Client: The target is aconitate hydratase from Lysinibacillus: MLKAEQRSLLHKFVIHDLAIQSLQRDFAVIENLKMVKVYAPIIDGLLKAITNDYYNTKRLLAKDKIKFVKWEKVGEHFSDLTVTTPGEDEVLRYANQALKTQVEELLLSHINK

The starting minibinder is: MIDVKNLSDEERYELMQKAADRALEIEREEKEGKELSPETKQEIKEILELFNQLNKEPYQLKVKAQ

Modelled complex:
């Protein structure tokens, strides 16, 4: 079982990872838009703002031998995250809306500065 | 709104598990073709809002198989 500190670190990693994936997908969409010169620097700025914390959380999780395995959908509203640990594999259930809300909050925190 | 600031970790996990189980139950009924009452639609909305509050910290755990 993950310690509370490890769960907090894993959660931070998850939110940053999802944010980066979302920004990368959005970049692929916006690079064909007429106003790409406006949008691309915004996405690049957000990526730059969150990347240091992303790699720090990844490094700390690897130090504790906590590794991502998979996401699985559970109905419309939930996703289960499986990770390996030195003890047992752990499964965490997230509400999809909570993941989305927290990714949005992270990105907005860097825009509204 | 439920005030969740004073819940222990165990109370939090129990609440999240019960809420998730209820939401999955509602979803199964909807897939079976049952029309959701206005009260049930409000219930699922409140469940998802609860997860917005509680998943801000990483205490969402899957319970091992029954």
């Amino acid at each position: 079982m993950l310690k509370a500190e490890q769960r907090s670190l894993l959660h931070k990693f998850v939110i940053h990872d999802l944010a980066i994936q979302s920004l990368q997908r959005d970049f692929a969409v916006i690079e064909n838009l007429k106003m790409v010169k406006v949008y691309a620097p915004i996405i690049d700025g957000l990526l730059k703002a969150i990347t240091n914390d992303y790699y720090n959380t990844k490094r700390l999780l690897a130090k504790d031998k906590i590794k991502f395995v998979k996401w699985e959908k559970v109905g419309e509203h939930f996703s289960d995250l499986t990770v390996t640990t030195p003890g047992e594999d752990e499964v965490l259930r997230y509400a999809n809306q909570a993941l989305k809300t927290q990714v949005e909050e992270l990105l907005l925190s860097h825009i509204n500065k | 709104m439920i005030d969740v600031k004073n819940l222990s970790d165990e109370e939090r996990y129990e609440l999240m598990q019960k809420a998730a189980d209820r939401a999955l139950e509602i979803e199964r009924e909807e897939k079976e073709g049952k029309e959701l009452s206005p009260e049930t639609k409000q219930e699922i909305k409140e469940i998802l809002e609860l997860f917005n509050q509680l998943n801000k910290e990483p205490y969402q755990l899957k319970v091992k198989a029954q």

Consultant: All structures and binding outcomes here are computed predictions rather than measurements.

Client: What does E27Q/N55D/K64L do? Binder E27 lies against target G75 and E76, hydrogen-bonding to the E76 backbone. N55 contacts target A95, A98 and Q102, while K64 has no steady partner.

Consultant: Predicted affinity is lower, and the model cannot place the binder reliably. Removing the like charge beside target E76 is not enough to carry this combination. The starting design remains the reference.

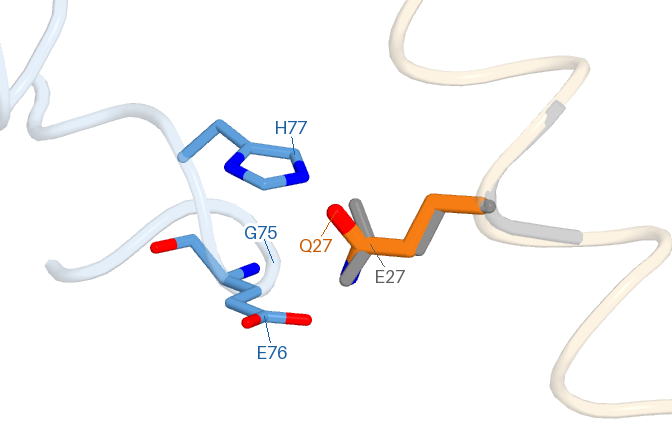
E27Q near target G75, E76 and H77, with the old side chain gray, the new one orange and target residues blue. Each close-up shows one of several predicted models, with close polar atoms joined by dashes; the text goes by what most predictions agree on, which may be fewer bonds.

Client: And N55Q alone? That second-helix asparagine hydrogen-bonds to the target's A95 backbone and, through its own backbone, to Q102.

Consultant: This variant is more likely to bind, by the model, and becomes the reference. Q55 keeps both bonds, adds one to the target's R93 backbone and packs against Y94. Binder K62 also gains a salt bridge with target E88. The longer amide's reach may help in this setting.

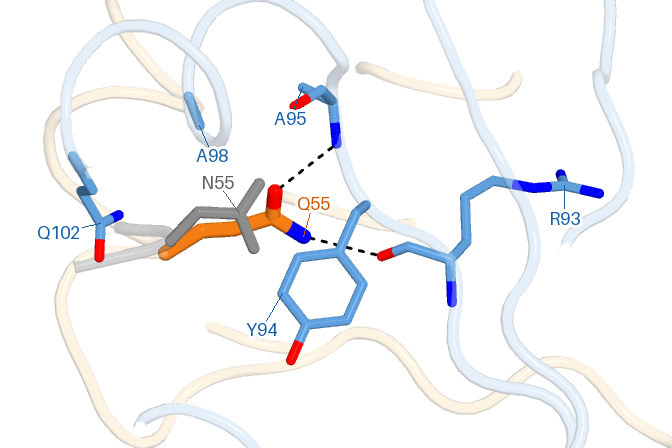
N55Q beside target R93, Y94, A95, A98 and Q102.

Client: What about L48S/E49H/F51M? In the second helix, L48 rests on target H77, E49 grazes Q97, and F51 sits against F78 and A95.

Consultant: The predicted effect is strongly negative, with no dependable binding mode. Giving up both a leucine and an aromatic ring probably weakens the nonpolar surface facing target H77 and F78.

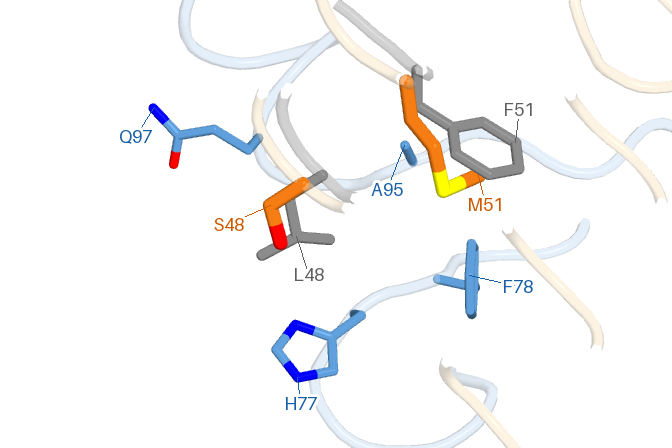
F51M and L48S near target H77, F78, A95 and Q97.

Client: How does L24W/I44E/P58D fare? First-helix L24 covers target V74 and F78, I44 brushes H77, and loop residue P58 meets R7 and S8.

Consultant: It is far less likely to bind, by the model, and its placement is uncertain. Tryptophan may crowd the patch, or the new acids may be costly to bury; the causes cannot be separated.

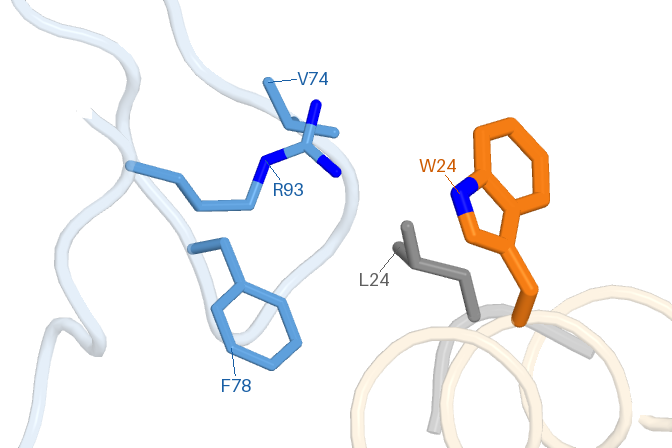
L24W near target V74, F78 and R93, with the variant laid onto the earlier design's pose.

Client: Consider Y13Q/P58H/Q60M. Y13 makes no lasting target contact, and P58 lies on target R7 and S8. Nearby Q60 packs against target L92 and Y94, hydrogen-bonding to Y94 and the R7 backbone.

Consultant: Predicted affinity is much higher, so all three enter the reference. H58 keeps the backbone bond to target R7, adds a hydrogen bond to S8 and touches H11. M60 loses the glutamine's bonds but still covers target L92 and Y94, while Q13 touches nothing steadily. A polar ring by the serine and a nonpolar chain by the leucine plausibly fit better, though neither is isolated.

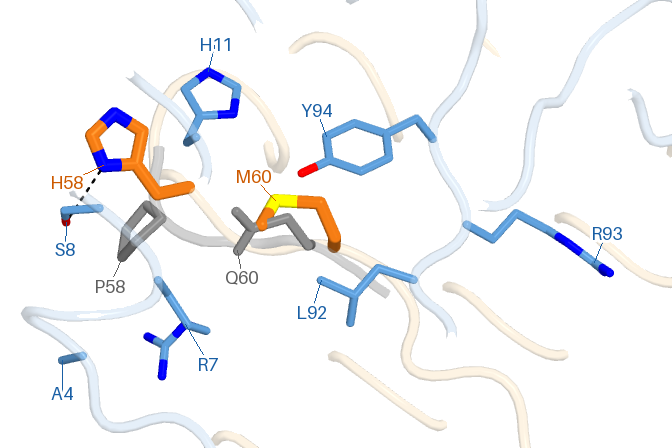
Q60M and P58H among target A4, R7, S8, H11, L92, R93 and Y94.

Client: What happens with L24M/F51I/Q55Y? L24 and F51 share target F78, and Q55 lies across Y94, A95 and A98, with hydrogen bonds to A95 and Q102.

Consultant: This is predicted to destabilize the complex severely, leaving no trustworthy pose. It reshapes two contacts with target F78 and replaces an amide with a bulky ring, any of which could spoil the fit.

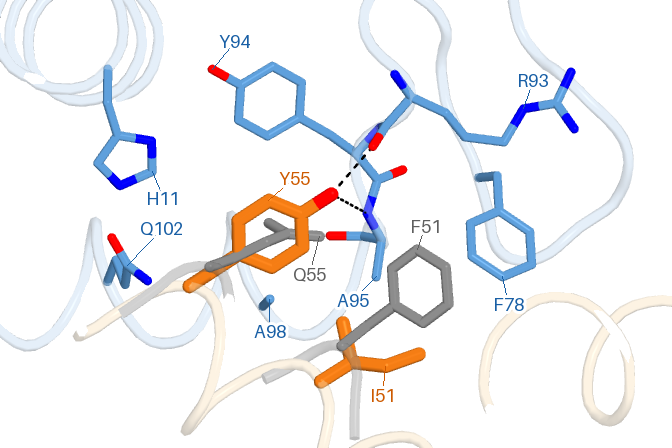
Q55Y and F51I near target H11, F78, R93, Y94, A95, A98 and Q102.

Client: And A23S/E27K/H58T? A23 touches target F78, E27 lies by G75 and E76, and H58 engages R7, S8 and H11.

Consultant: Predicted affinity is much lower, and the binder finds no clear position. Lysine might be expected to suit the target's acidic E76, but any benefit may be outweighed by losing the histidine or putting a hydroxyl against F78.

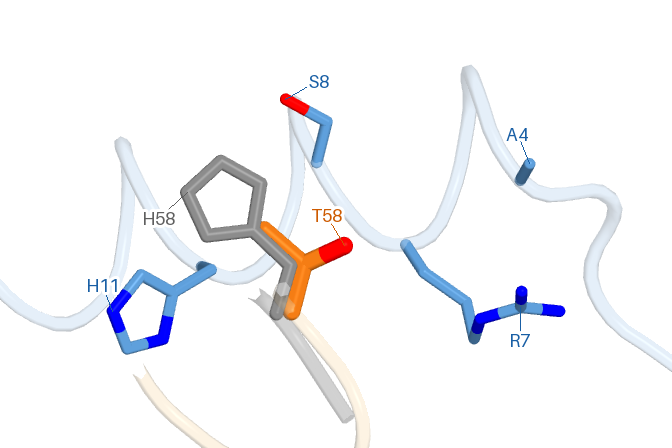
H58T beside target A4, R7, S8 and H11.

Client: How about L24F/L48F/F51M? Those residues cover target V74 and F78, H77, and F78 and A95, respectively.

Consultant: The predicted effect is heavily negative. All three keep their partners, while F24 also reaches target R93 and F48 reaches Q97. Elsewhere, contacts shift, and binder K62 loses a salt bridge with target E90. The contacts don't clearly explain so large a drop.

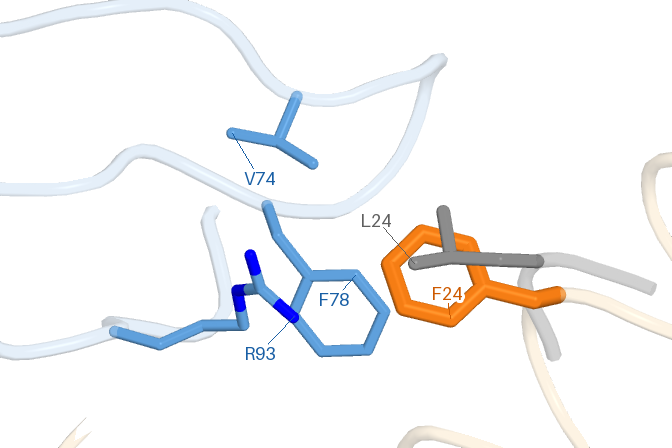
L24F beside target V74, F78 and R93.

Client: What of I44S/Q55F/K56R? I44 just reaches target H77, Q55 bonds to A95 and Q102, and K56 forms a salt bridge with E105.

Consultant: By the model, binding is far less likely, with no reliable arrangement of the chains. Phenylalanine cannot supply the side-chain hydrogen bond to the target's A95 backbone, a plausible cause, though serine may also weaken the binder's own packing.

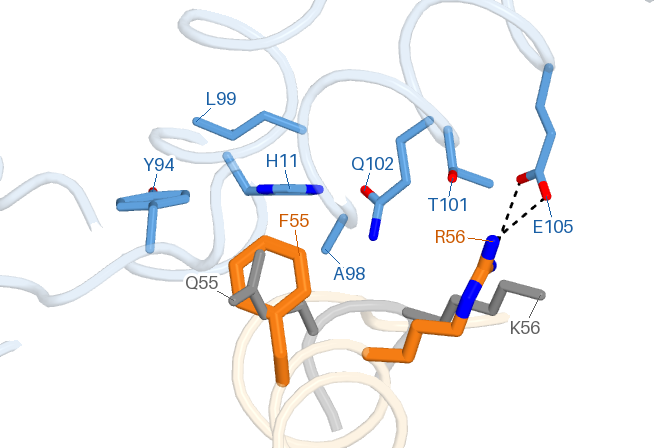
Q55F and K56R near target H11, Y94, A98, L99, T101, Q102 and E105.

Client: Take L7M/N52E/A65R. Second-helix N52 rests on target A98; L7 and A65 have no regular partners.

Consultant: This variant is predicted to stabilize the complex and becomes the reference. E52 still rests on target A98, and neither M7 nor R65 makes steady contact here, so the contacts leave the gain unexplained.

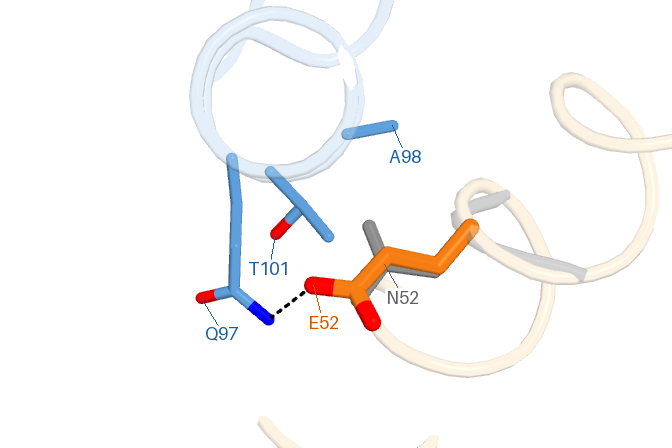
N52E beside target Q97, A98 and T101.

Client: What does A20S/I44L/K62V do? A20 touches target F78, I44 skims H77, and K62, in the binder's strand, lies against E90.

Consultant: Predicted affinity is higher, and the reference takes all three. S20 hydrogen-bonds to target R93, L44 packs against H77, and V62 meets L92. Binder K64 now pairs backbones with target V91, and R65 reaches E88. Valine favors strands and may help that pairing, but the credit belongs to the set.

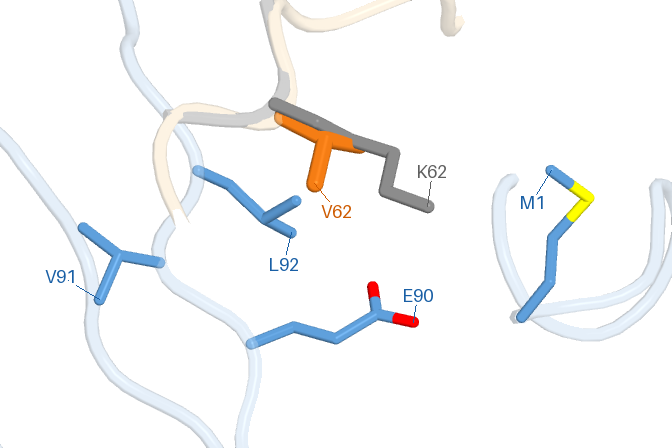
K62V near target M1, E90, V91 and L92.

Client: And L24Y by itself, where the leucine covers target V74 and F78?

Consultant: It is less likely to bind, by the model. Y24 holds no steady target contact. With the earlier variants at this position, that suggests the patch suits leucine's compact, branched shape better than a larger ring.

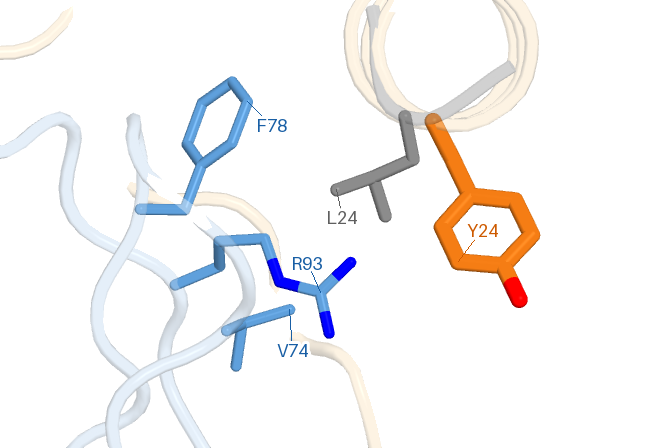
L24Y near target V74, F78 and R93.

Client: What about K18R/A23G/F51W? K18 has no steady partner, A23 touches target F78, and F51 meets F78 and A95.

Consultant: The predicted effect is negative. W51 adds contacts with target R93 and Y94, but G23 loses F78, and R18 remains unengaged. Glycine may loosen the first helix, or tryptophan may be too large.

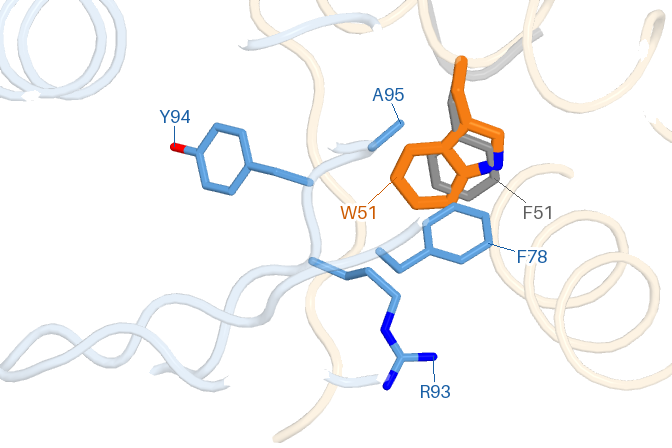
F51W among target F78, R93, Y94 and A95.

Client: How does E14A/K56R/Y59M compare? E14 has no consistent contact, K56 now grazes target Q102, and loop residue Y59 leans on R7.

Consultant: Predicted affinity is about the same, so the reference stands. R56 gains a salt bridge with target E105, while M59 loses R7 and binder E52 loses a hydrogen bond to target T101. These changes may cancel or simply matter little.

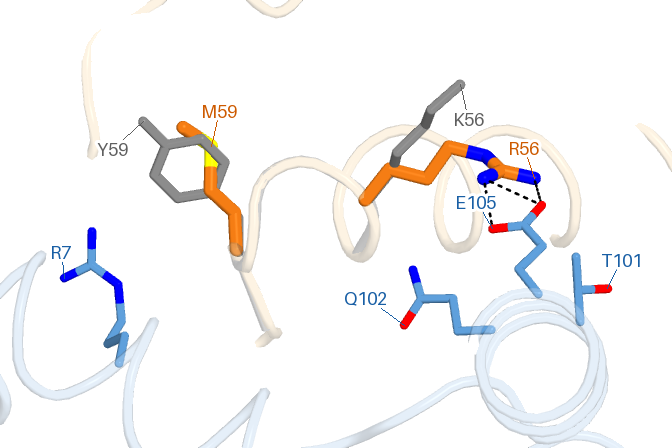
K56R and Y59M near target R7, T101, Q102 and E105.

Client: Suppose Q55N restores the asparagine. The glutamine packs against target Y94, A95 and A98 and bonds to A95 and Q102.

Consultant: The predicted effect is neutral, and Q55 stays. N55 keeps the bond to the target's A95 backbone and touches Y94 and A98, but loses Q102. Either amide seems to serve now, so glutamine's earlier advantage probably depends on its surroundings.

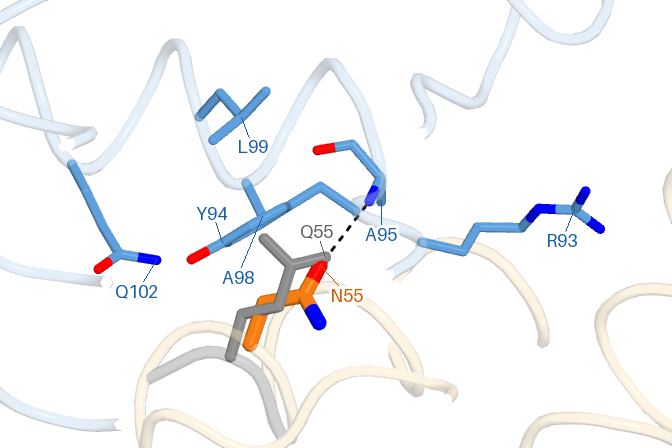
Q55N among target R93, Y94, A95, A98, L99 and Q102.

Client: And K18R/E49D/K64P? K18 and E49 lack steady contacts, while K64 packs against target V91 and pairs with its backbone.

Consultant: By the model, it is about as likely to bind, and the reference is unchanged. Proline, which has no backbone NH, loses target V91, and binder R65 and Q66 lose target E90 and D89. That end of the strand apparently contributes little.

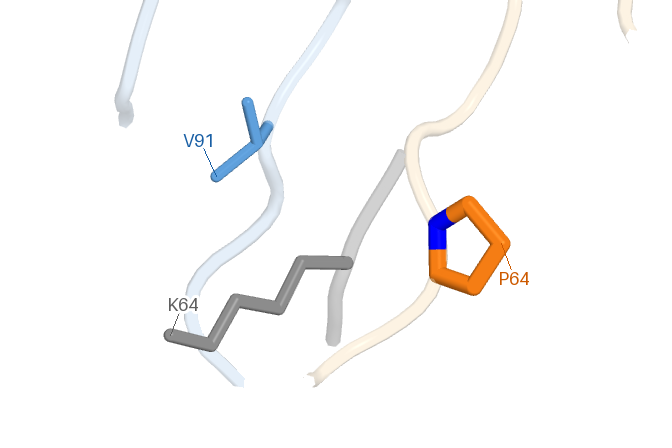
K64P beside target V91.

Client: What about M1S/Y59M/K64P? Binder M1 has no lasting contact, Y59 touches target R7, and K64 pairs with V91.

Consultant: Predicted affinity is essentially unchanged, and nothing carries forward. M59 and P64 lose their partners, and binder H58 loses its backbone bond to target R7. Those contacts look dispensable here.

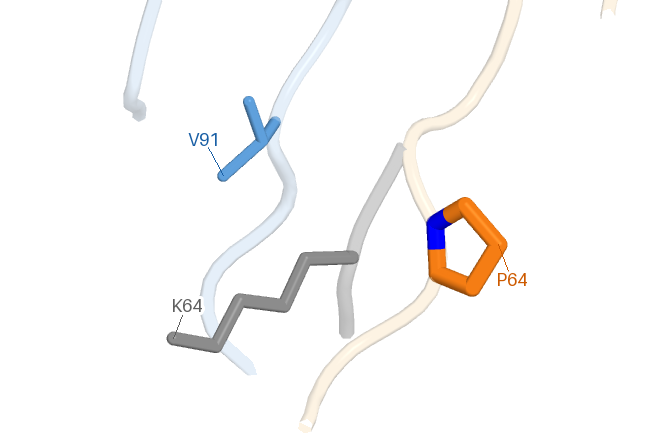
K64P next to target V91.

Client: And K64M alone, at that same contact with target V91?

Consultant: It is predicted to leave the complex about as stable, so K64 stays. M64 keeps both the backbone pairing and the packing, suggesting the lysine's charge is unimportant.

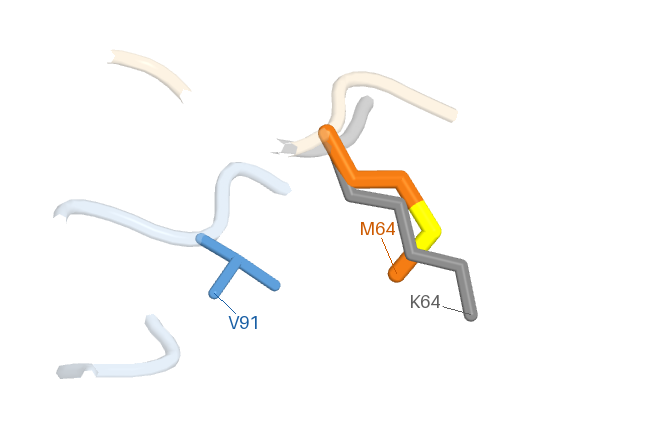
K64M alongside target V91.

Client: Which design is best overall?

Consultant: The reference carrying L7M/Y13Q/A20S/I44L/N52E/N55Q/P58H/Q60M/K62V/A65R has a confidently modelled interface and much higher predicted affinity than the start: MIDVKNMSDEERQELMQKASDRALEIEREEKEGKELSPETKQELKEILELFEQLQKEHYMLVVKRQ

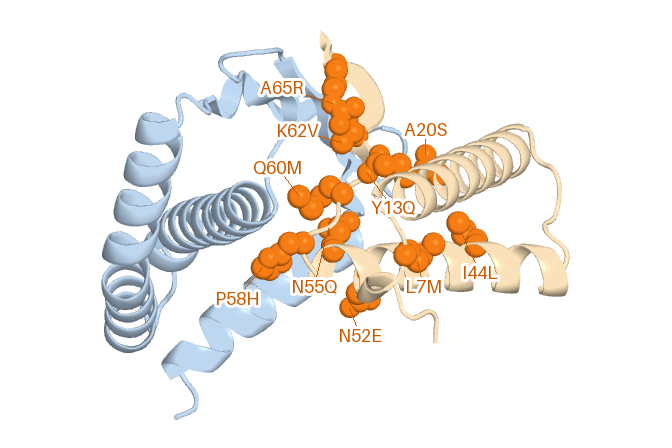
The final complex, with the target pale blue, the binder pale orange and side chains that differ from the start as orange spheres.

Client: What does this target want from a binder?

Consultant: The predictions favor a closely fitted nonpolar face, with binder A23, L24 and F51 around target F78, and L44 and L48 on H77. They favor an amide at binder position 55 to bond with the target's A95 backbone. Binder H58 by target S8 and H11, and M60 on L92 and Y94, belong to the largest predicted gain. Binder S20 adds a bond to target R93, and the strand from L61 to V63 lies along target V91 to R93, while position 64 is forgiving.

Avoid aromatic rings at binder position 24, where the tyrosine result is the clearest evidence. Be wary of rings or an acid at 55 and of replacing A23, E27, L48 or F51, though those warnings come only from combined substitutions.